# A Nanobody on the Charged Face of an Archaeal ArsR-Type Domain

The target is an HTH arsR-type domain-containing protein from Archaea; domains of this family typically bind DNA. The binder is a nanobody of 117 residues. Poses and verdicts alike are computed: each statement about binding rests on a model's estimate of the interface, not on a measurement.

Target sequence: MAIIGSAKKELLEAIGREPSHGYELSERVGISKSSVYDHLGDLFESDLVKFKKRGRRKVYELTDKGEKLLEALE

Starting design: QVQLQESGGGLVQPGGSLRLSCAASGSISRILEDGWYRQAPGKQRELVAAILSGGSTKYADSVKGRFTISRDNAKNTVYLQMNSLKPEDTAVYYCTADLANDDGDYWGQGTQVTVSS

Backbone model:
């Protein structure tokens, strides 16, 4: 995890501003839903994001590690 | 859509072992978490074990040290190795998958495990 792509960085930034559903992130970041879900899976596996379920939908949030990574990329 | 198929259940004596398998098929998007739940007659469904896509595992206190969850990513298959089985483990065991998309949880049809002397 030495390098993070621009799409993943944009997703982390968007989630950091506000915990979000994947659908919302697709529209806000301007990439396909399937690409968003693949990126979210990668970020989740790297412990940069976590989620809580609200009904059927997932709300994604940054982990402490994700927050620290964004601070470092400044 | 995702379909989950459990196998490996059956009748076993106390102290015995079983290995449950859960194969996922269909239009599989990114899986975040796989799990095993169980339900005995008259009781609520309870989490037995879960494995996150990053490899972290969770276990119910009642099965810690006896059950092991594992995953073969190449086969989209999750396993539950059940050792030192007790009559209290008798239940229908369900596998679950929680995908990154918003389609909710997927559940198998269940496999019966019966531990009886």
């Amino acid at each position: 995890m030495a390098i993070i792509g621009s799409a993943k960085k944009e997703l982390l930034e968007a989630i950091g501003r506000e915990p979000s559903h994947g659908y919302e992130l697709s529209e806000r970041v301007g990439i396909s839903k399937s690409s968003v879900y693949d990126h979210l899976g990668d970020l989740f596996e790297s412990d940069l994001v976590k989620f809580k379920k609200r009904g059927r939908r997932k709300v994604y949030e940054l982990t402490d590690k994700g927050e620290k990574l964004l601070e470092a990329l400044e | 859509q995702v379909q989950l198929q459990e196998s490996g259940g059956g009748l076993v004596q106390p102290g015995g072992s079983l290995r449950l398998s859960c194969a996922a098929s269909g239009s599989i998007s990114r899986i975040l978490e796989d799990g095993w739940y169980r339900q005995a007659p008259g009781k609520q469904r309870e989490l037995v074990a879960a494995i996150l896509s990053g490899g972290s595992t969770k276990y119910a206190d009642s099965v810690k040290g006896r059950f092991t969850i594992s995953r073969d990513n190449a086969k989209n298959t999750v396993y539950l190795q059940m050792n030192s089985l007790k009559p209290e483990d008798t239940a229908v065991y369900y596998c679950t998958a929680d995908l990154a998309n918003d389609d909710g949880d997927y559940w198998g049809q269940g496999t019966q495990v019966t531990v009886s002397s």

Residues are numbered sequentially along each chain as shown.

The starting design meets three kinds of surface. In CDR1, R30 forms salt bridges with the target's acidic D42 and E45, and its side chain hydrogen-bonds to the backbone of the target's D38 and G41. Beside it, L32 rests against the target's F44, F51, K58 and Y60, while L52 of CDR2 also meets F44. CDR3 lies along a basic stretch of the target: D98 forms salt bridges with K53 and K58, and D105 with K53. The backbones of L99 and N101 hydrogen-bond to K58, and that of A100 to Y60. This design is the first incumbent, against which the first mutant is compared.

## 1. D103->Y and G104->A

This mutant carries two neighbouring CDR3 replacements, D103->Y and G104->A. In the incumbent, both residues only graze the target's R56. Predicted affinity is essentially unchanged, so the incumbent stays. Y103 now hydrogen-bonds through its backbone to the target's K58, and A104 packs against R56 and pairs with it backbone to backbone. L32 loses its contact with K58. The added contacts bring no predicted gain, and the model offers no clear reason why.

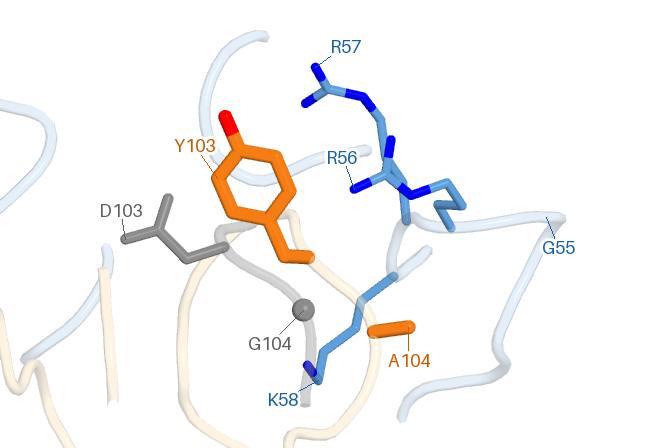
Close-up of G104->A and D103->Y near the target's G55, R56, R57 and K58, with old side chains gray, new ones orange and target residues blue. Dashes in these pictures mark polar contacts in a single prediction; the description keeps to bonds found in a majority of the models.

## 2. D103->A

Here D103, which has only a marginal contact with the target's R56, becomes alanine by itself. The mutant is predicted to bind about as well as the incumbent, which is kept. A103 sits just within reach of R56 and K58, and L52 no longer packs on F44. Since the aspartate had little contact to lose, removing its charge probably costs little in this context.

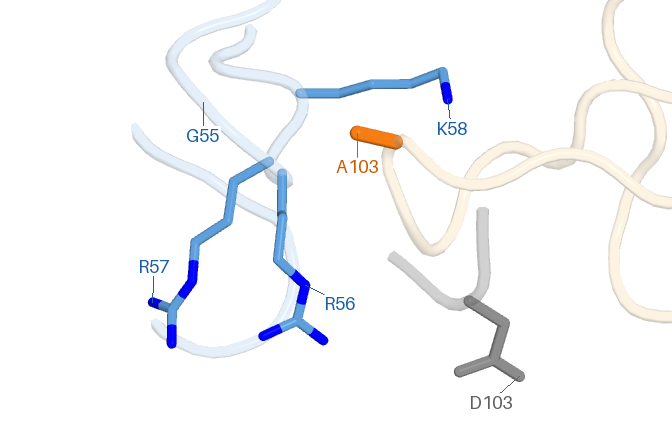
Close-up of D103->A near the target's G55, R56, R57 and K58, with the old binder laid onto the new pose.

## 3. L32->V

The replacement L32->V falls in CDR1, where the leucine packs against the target's F44, F51, K58 and Y60. It is expected to hurt: predicted affinity is lower, and the incumbent remains. The model no longer places residue 32 with confidence. Valine is just as oily, so polarity is not the issue; its smaller side chain may simply cover less of this largely aromatic surface.

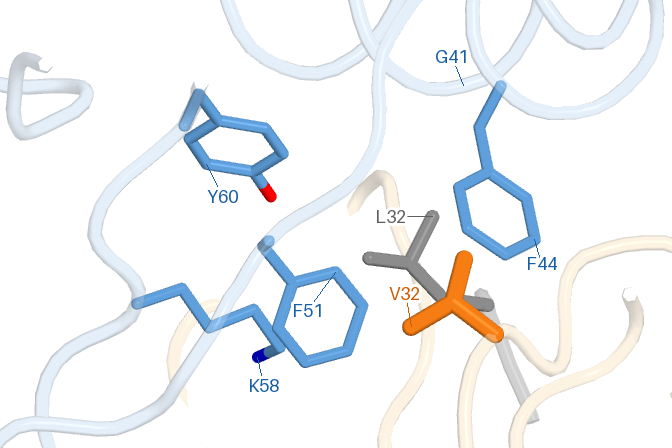
Close-up of L32->V near the target's G41, F44, F51, K58 and Y60.

## 4. R30->F

In R30->F, a positively charged CDR1 residue gives way to an aromatic one. The arginine bridges the target's D42 and E45, packs on G41 and D42, and hydrogen-bonds to the backbone of D38 and G41. Predicted affinity drops, and the mutant is set aside. F30 has no reliably modelled position. The likely reason is charge: phenylalanine cannot form salt bridges with the two acids.

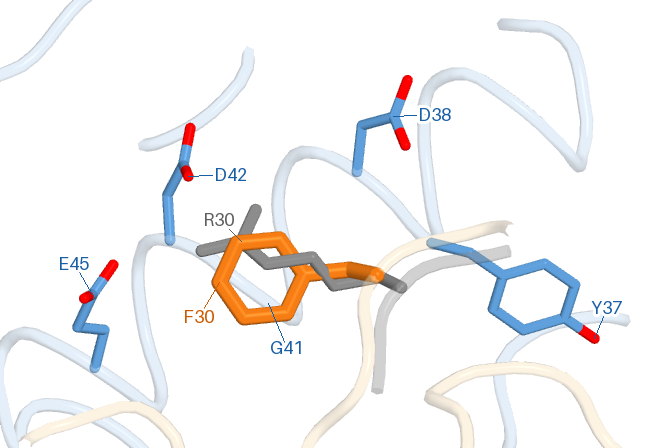
Close-up of R30->F near the target's Y37, D38, G41, D42 and E45.

## 5. G104->Y

This mutant has a single replacement, G104->Y, at the CDR3 position that merely skims the target's R56. Predicted affinity is higher, and the mutant becomes the incumbent. Y104 packs against both R56 and R57. Elsewhere, E33 and D98 now pack on F51, and the backbone of D102 hydrogen-bonds to K58; in exchange, L32 loses K58, D98 loses its salt bridge with K58, and A100 loses the target's Y37. A plausible reason for the gain is size, since tyrosine offers the arginines a surface that glycine lacks.

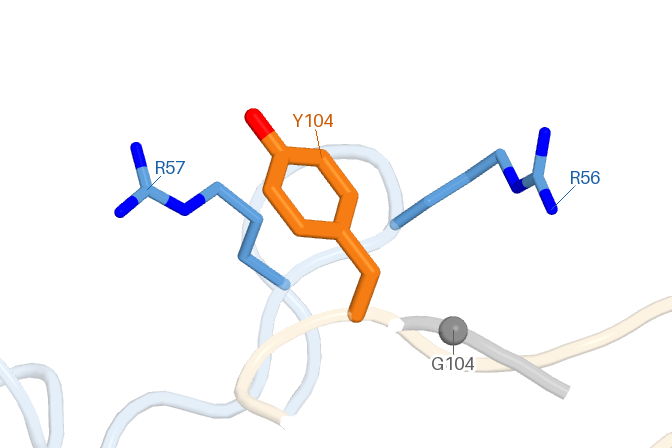
Close-up of G104->Y near the target's R56 and R57.

## 6. R30->F

R30->F is now tried in the new incumbent. Here the arginine still bridges the target's D42 and E45, packs on G41 and hydrogen-bonds to the backbone of G41. The replacement is expected to hurt badly, with predicted affinity far lower, so Y104 is kept and F30 is not. Again the model finds no dependable placement for the phenylalanine. The loss of positive charge opposite two acids remains the simplest inference.

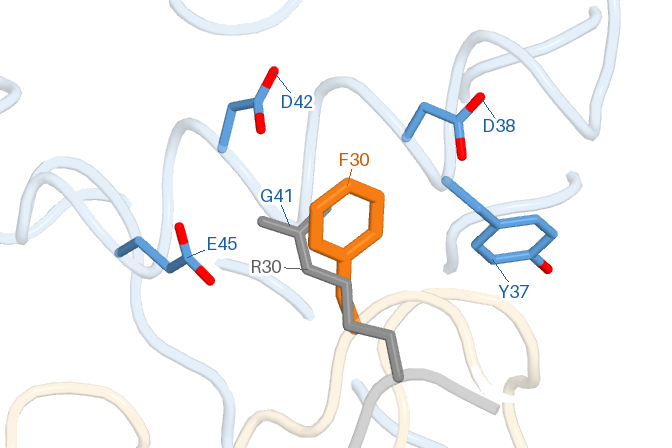
Close-up of R30->F, in the design carrying Y104, near the target's Y37, D38, G41, D42 and E45.

## 7. D102->Q

D102->Q exchanges an acid in CDR3 for a neutral, slightly longer amide. The aspartate's listed contact is a hydrogen bond from its backbone to the target's K58. The mutant is predicted to bind more strongly and takes over as incumbent. Q102 keeps that backbone bond, while its neighbour D103 now packs on R57. That extra contact may contribute, but nothing in the model shows the glutamine side chain itself at work.

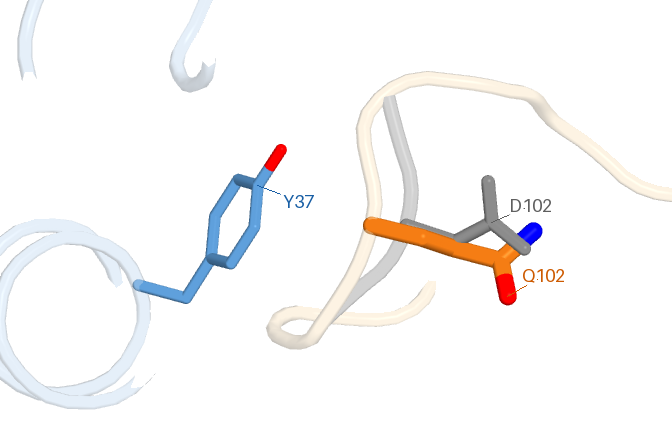
Close-up of D102->Q near the target's Y37.

## 8. S53->I and D98->Q

Two loops change together: S53->I in CDR2 and D98->Q in CDR3. S53 hydrogen-bonds to the target's E45; D98 packs on F51, K53 and K58 and forms a salt bridge with K53. Predicted affinity is lower, and neither replacement is carried forward. I53 packs on F44 and E45 but gives up the hydrogen bond, while Q98 retains only F51. Losing the negative charge opposite K53 may well matter, though the pair cannot reveal each replacement's share.

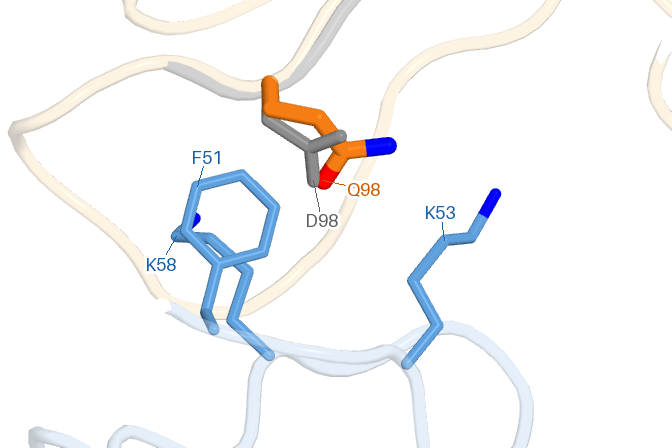
Close-up of D98->Q near the target's F51, K53 and K58.

## 9. D105->E

D105->E keeps the negative charge and lengthens the side chain. The aspartate packs on the target's K53 and R56, forms salt bridges with both, and hydrogen-bonds to R56 through its backbone, including a backbone-to-backbone bond. With glutamate, predicted affinity falls steeply, and the incumbent holds. E105 keeps K53 and the backbone pairing but loses its salt bridge with R56, even as the binder's own Y37 gains a hydrogen bond to K53. The extra length apparently suits this spot poorly.

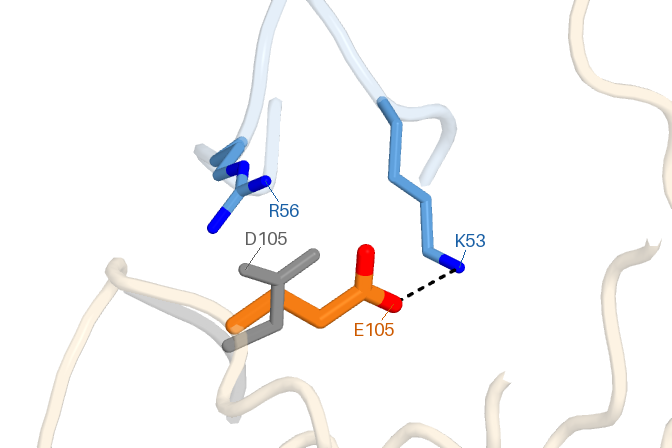
Close-up of D105->E near the target's K53 and R56.

## 10. L99->F

The replacement L99->F puts an aromatic ring in CDR3 where leucine's only listed contact is a hydrogen bond from its backbone to the target's K58. The mutant comes out level with the incumbent in predicted affinity and is not adopted. F99 makes the same backbone bond. With no side-chain contact listed before or after, the lack of effect is unsurprising.

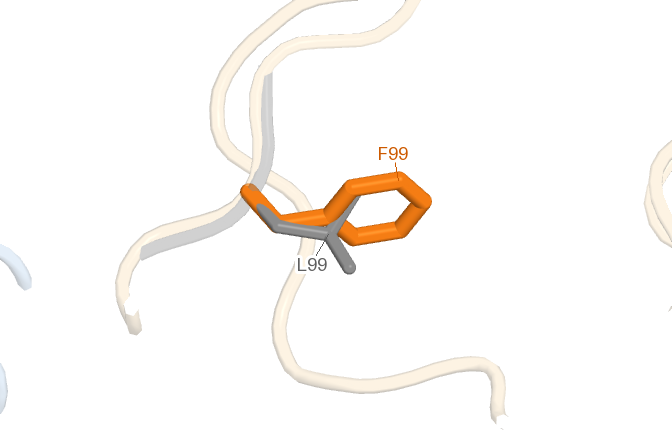
Close-up of L99->F, where no target residue is close enough to be drawn.

## 11. N101->S and Y104->L

This mutant joins N101->S to Y104->L, both in CDR3. N101 lies at the edge of contact with the target's Y37, and Y104 packs on R56 and R57. The combination is expected to help: predicted affinity is higher, and both replacements enter the incumbent. S101 still only brushes Y37, and L104 covers the same two arginines. An aromatic ring therefore seems unnecessary at 104, but the contacts do not explain the gain or divide it between the two changes.

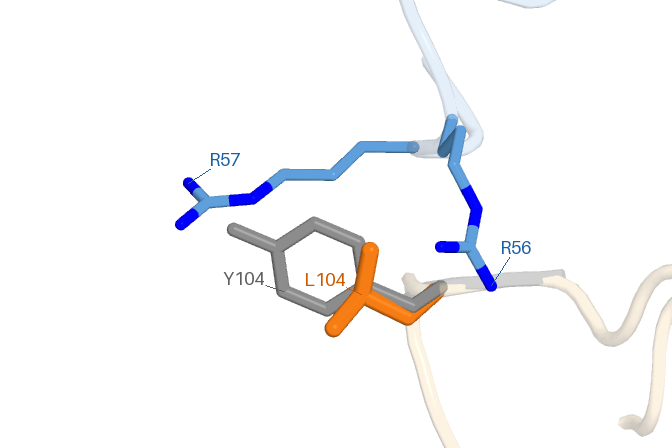
Close-up of Y104->L near the target's R56 and R57.

## 12. E33->W and D105->Y

E33->W in CDR1 is paired with D105->Y in CDR3. E33 packs on the target's F51; D105 packs on and bridges K53 and R56, with backbone hydrogen bonds to R56 as well. Predicted affinity is far lower, and the incumbent is unchanged. Neither W33 nor Y105 can be placed with confidence. Tyrosine's lack of a negative charge opposite two basic residues is a likely factor, but the effect of tryptophan cannot be separated from it.

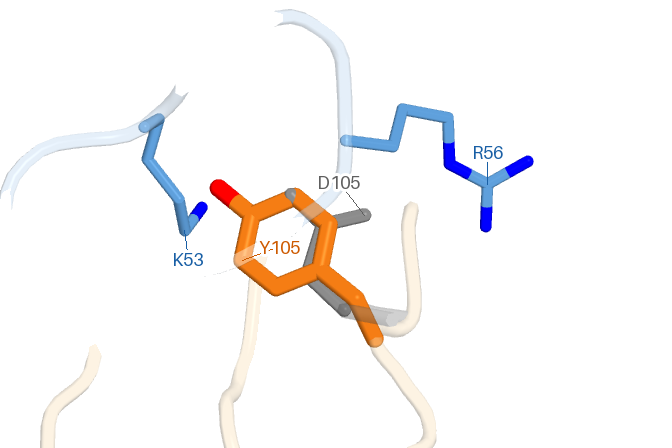
Close-up of D105->Y near the target's K53 and R56, with the variant laid onto the earlier design's pose.

## 13. D98->G

D98->G removes a whole side chain from CDR3. In the present incumbent, that aspartate packs on the target's F51, K53 and K58 and forms salt bridges with both lysines. The replacement is expected to hurt severely, and it is dropped. G98 has only a faint contact with K58. D105 picks up a salt bridge with K58 but loses its packing and salt bridge with R56. Glycine offers neither charge nor bulk to the lysines, which probably accounts for much of the fall.

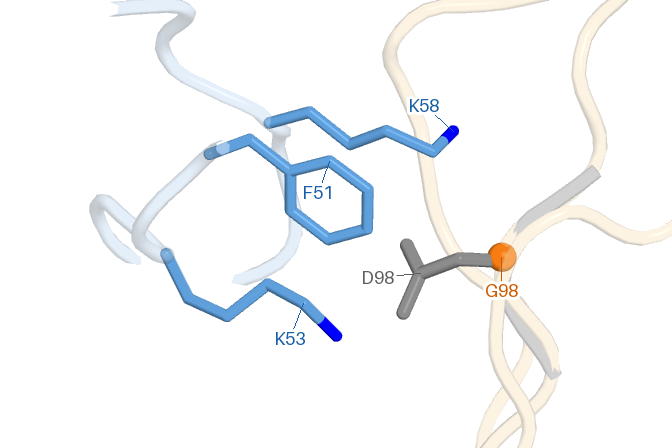
Close-up of D98->G near the target's F51, K53 and K58.

## 14. E33->D

E33->D retains the acid but shortens it. The glutamate's one listed contact is packing against the target's F51. Predicted affinity is much lower, so E33 stays. D33 has no trustworthy placement in the model. Because the charge is the same, the shorter side chain's reduced reach is the likelier cause, although the size of the drop is more than one lost contact readily explains.

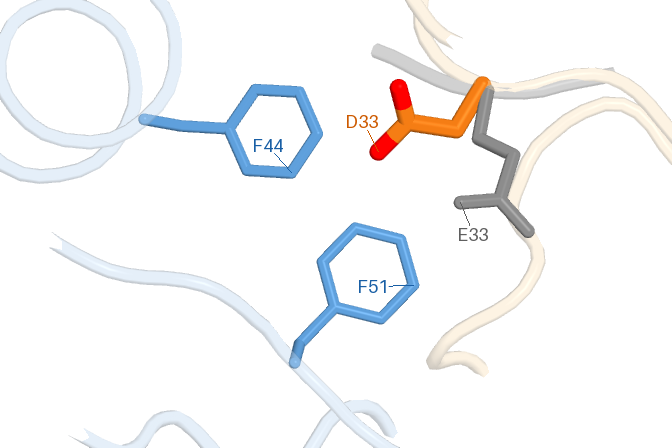
Close-up of E33->D near the target's F44 and F51, with the variant laid onto the earlier design's pose.

## 15. D105->E

D105->E returns, this time with S101 and L104 in place. D105 again packs on and bridges the target's K53 and R56, and its backbone bonds to R56. Predicted affinity is once more far lower, and the aspartate is retained. E105 keeps K53 and the backbone pairing but not the salt bridge with R56; D98 also loses its bridge to K58, while the binder's Y37 gains a hydrogen bond to K53. The same inference fits: the charge is right, but the longer side chain is not.

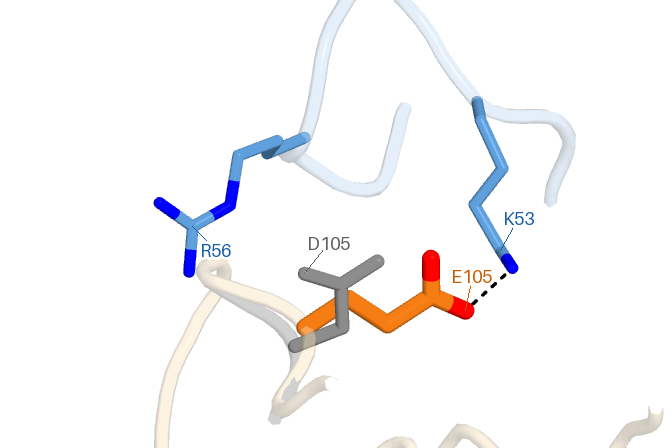
Close-up of D105->E, in the design carrying S101 and L104, near the target's K53 and R56.

## 16. L32->I and S101->A

L32->I in CDR1 comes with S101->A in CDR3. L32 packs on the target's F44 and F51, while S101 merely brushes Y37. This mutant has far lower predicted affinity, leaving the incumbent as it was. Neither new residue is confidently placed. Isoleucine matches leucine in size and oiliness, so its different shape may be what fits poorly, but the alanine could also contribute.

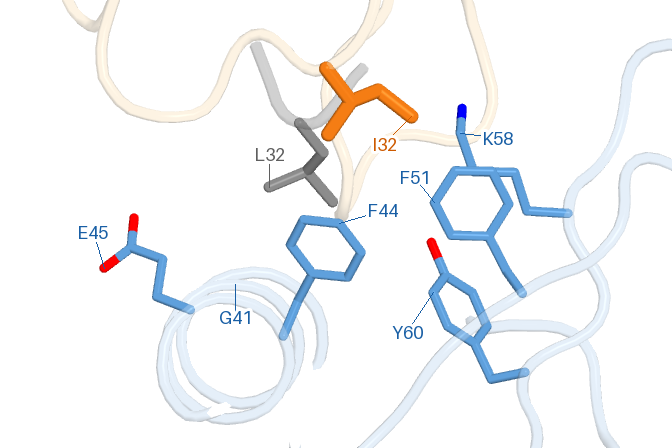
Close-up of L32->I near the target's G41, F44, E45, F51, K58 and Y60.

## 17. G54->T and L99->P

G54->T in CDR2 is combined with L99->P in CDR3. G54 has no lasting contact with the target, and L99 reaches K58 through a backbone hydrogen bond. Predicted affinity is higher, and both replacements are carried forward. T54 comes only to the fringe of E45, P99 keeps the backbone bond, and D98 loses its salt bridge with K58. These contacts do not explain the improvement, nor does the pair show which replacement matters.

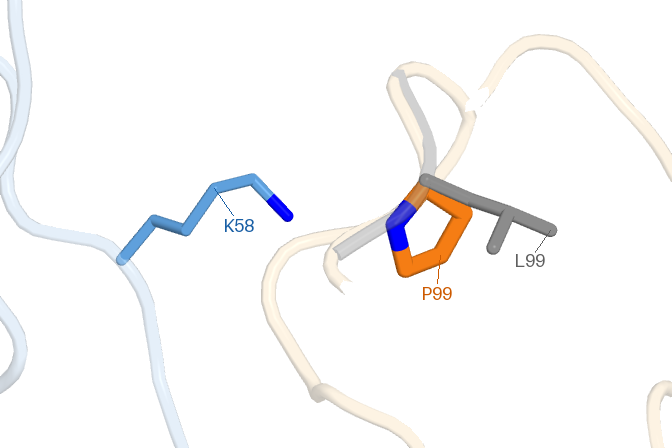
Close-up of L99->P near the target's K58.

## 18. P99->F and S101->N

P99->F and S101->N both fall in CDR3. P99 hydrogen-bonds to the target's K58 through its backbone, and S101 makes slight contact with Y37. Predicted affinity is lower, so P99 and S101 remain. F99 and N101 repeat the contacts of the residues they replace, but W107 no longer packs on R56. That loss may contribute, though its link to either replacement is unclear.

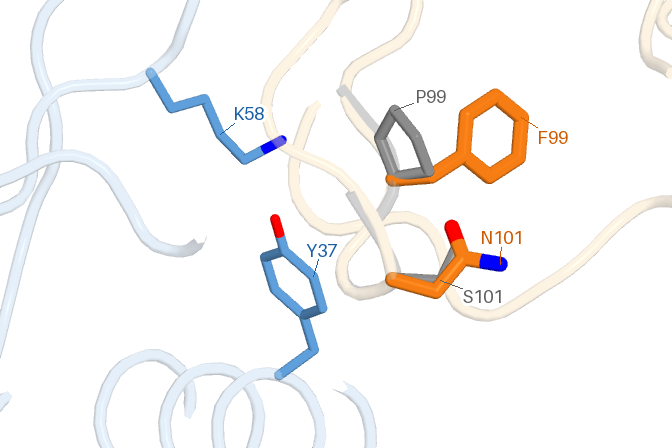
Close-up of P99->F and S101->N near the target's Y37 and K58.

## The final design

The overall best is the mutant with T54 and P99, which also carries S101, Q102 and L104. Its predicted affinity is far higher than that of the starting design, and its interface is modelled with confidence.

Final design: QVQLQESGGGLVQPGGSLRLSCAASGSISRILEDGWYRQAPGKQRELVAAILSTGSTKYADSVKGRFTISRDNAKNTVYLQMNSLKPEDTAVYYCTADPASQDLDYWGQGTQVTVSS

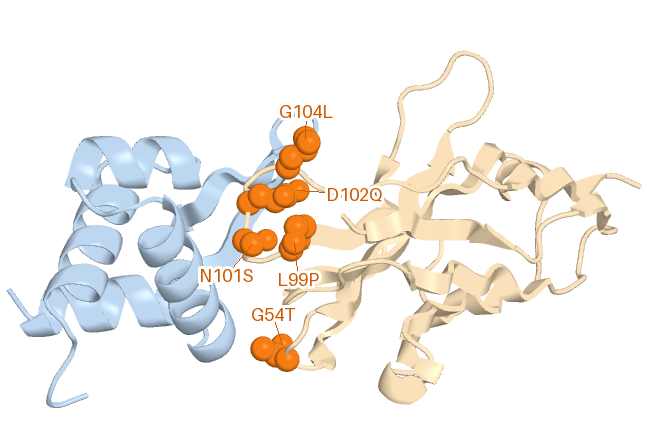
The whole final complex, with the target pale blue, the binder pale orange and the side chains that differ from the start shown as orange spheres.

## What this target wants from a binder

The predictions favor matching charge to each side of the site. Toward the target's D42 and E45, position 30 needs a positive side chain: arginine serves, and phenylalanine fails in both settings tried. Toward K53, R56 and K58, positions 98 and 105 favor aspartate. Glycine at 98 is costly, and glutamine there looks unfavorable, though it was tested only alongside S53->I. At 105, even glutamate is heavily penalized, so the right charge on a longer side chain is not enough.

Between these charged zones, leucine at 32 suits F44 and F51. Valine is worse, and isoleucine is doubtful because it came with another change. Position 33 favors glutamate over the shorter aspartate; tryptophan was tried only in a losing pair. L52, packing on F44, and S53, hydrogen-bonded to E45, complete this side, but neither was tested alone.

At 104, a side chain large enough to cover R56 and R57 is favored: tyrosine improves on glycine, and leucine also works, though its advantage over tyrosine is tied up with N101->S. Glutamine at 102 is favored over aspartate for reasons the contacts leave open. Proline at 99, serine at 101 and threonine at 54 belong to the best design, but their separate contributions are unresolved.

D103 carries a caution. Replacing it made little difference at the outset, yet in the final model its side chain hydrogen-bonds to the target's Y37 and to the backbone of G22 and Y23. The early tolerance may no longer hold. What to avoid, then, is losing charge at 30, 98 or 105, altering the length of the acids at 33 or 105, and assuming that more contacts always mean stronger predicted binding.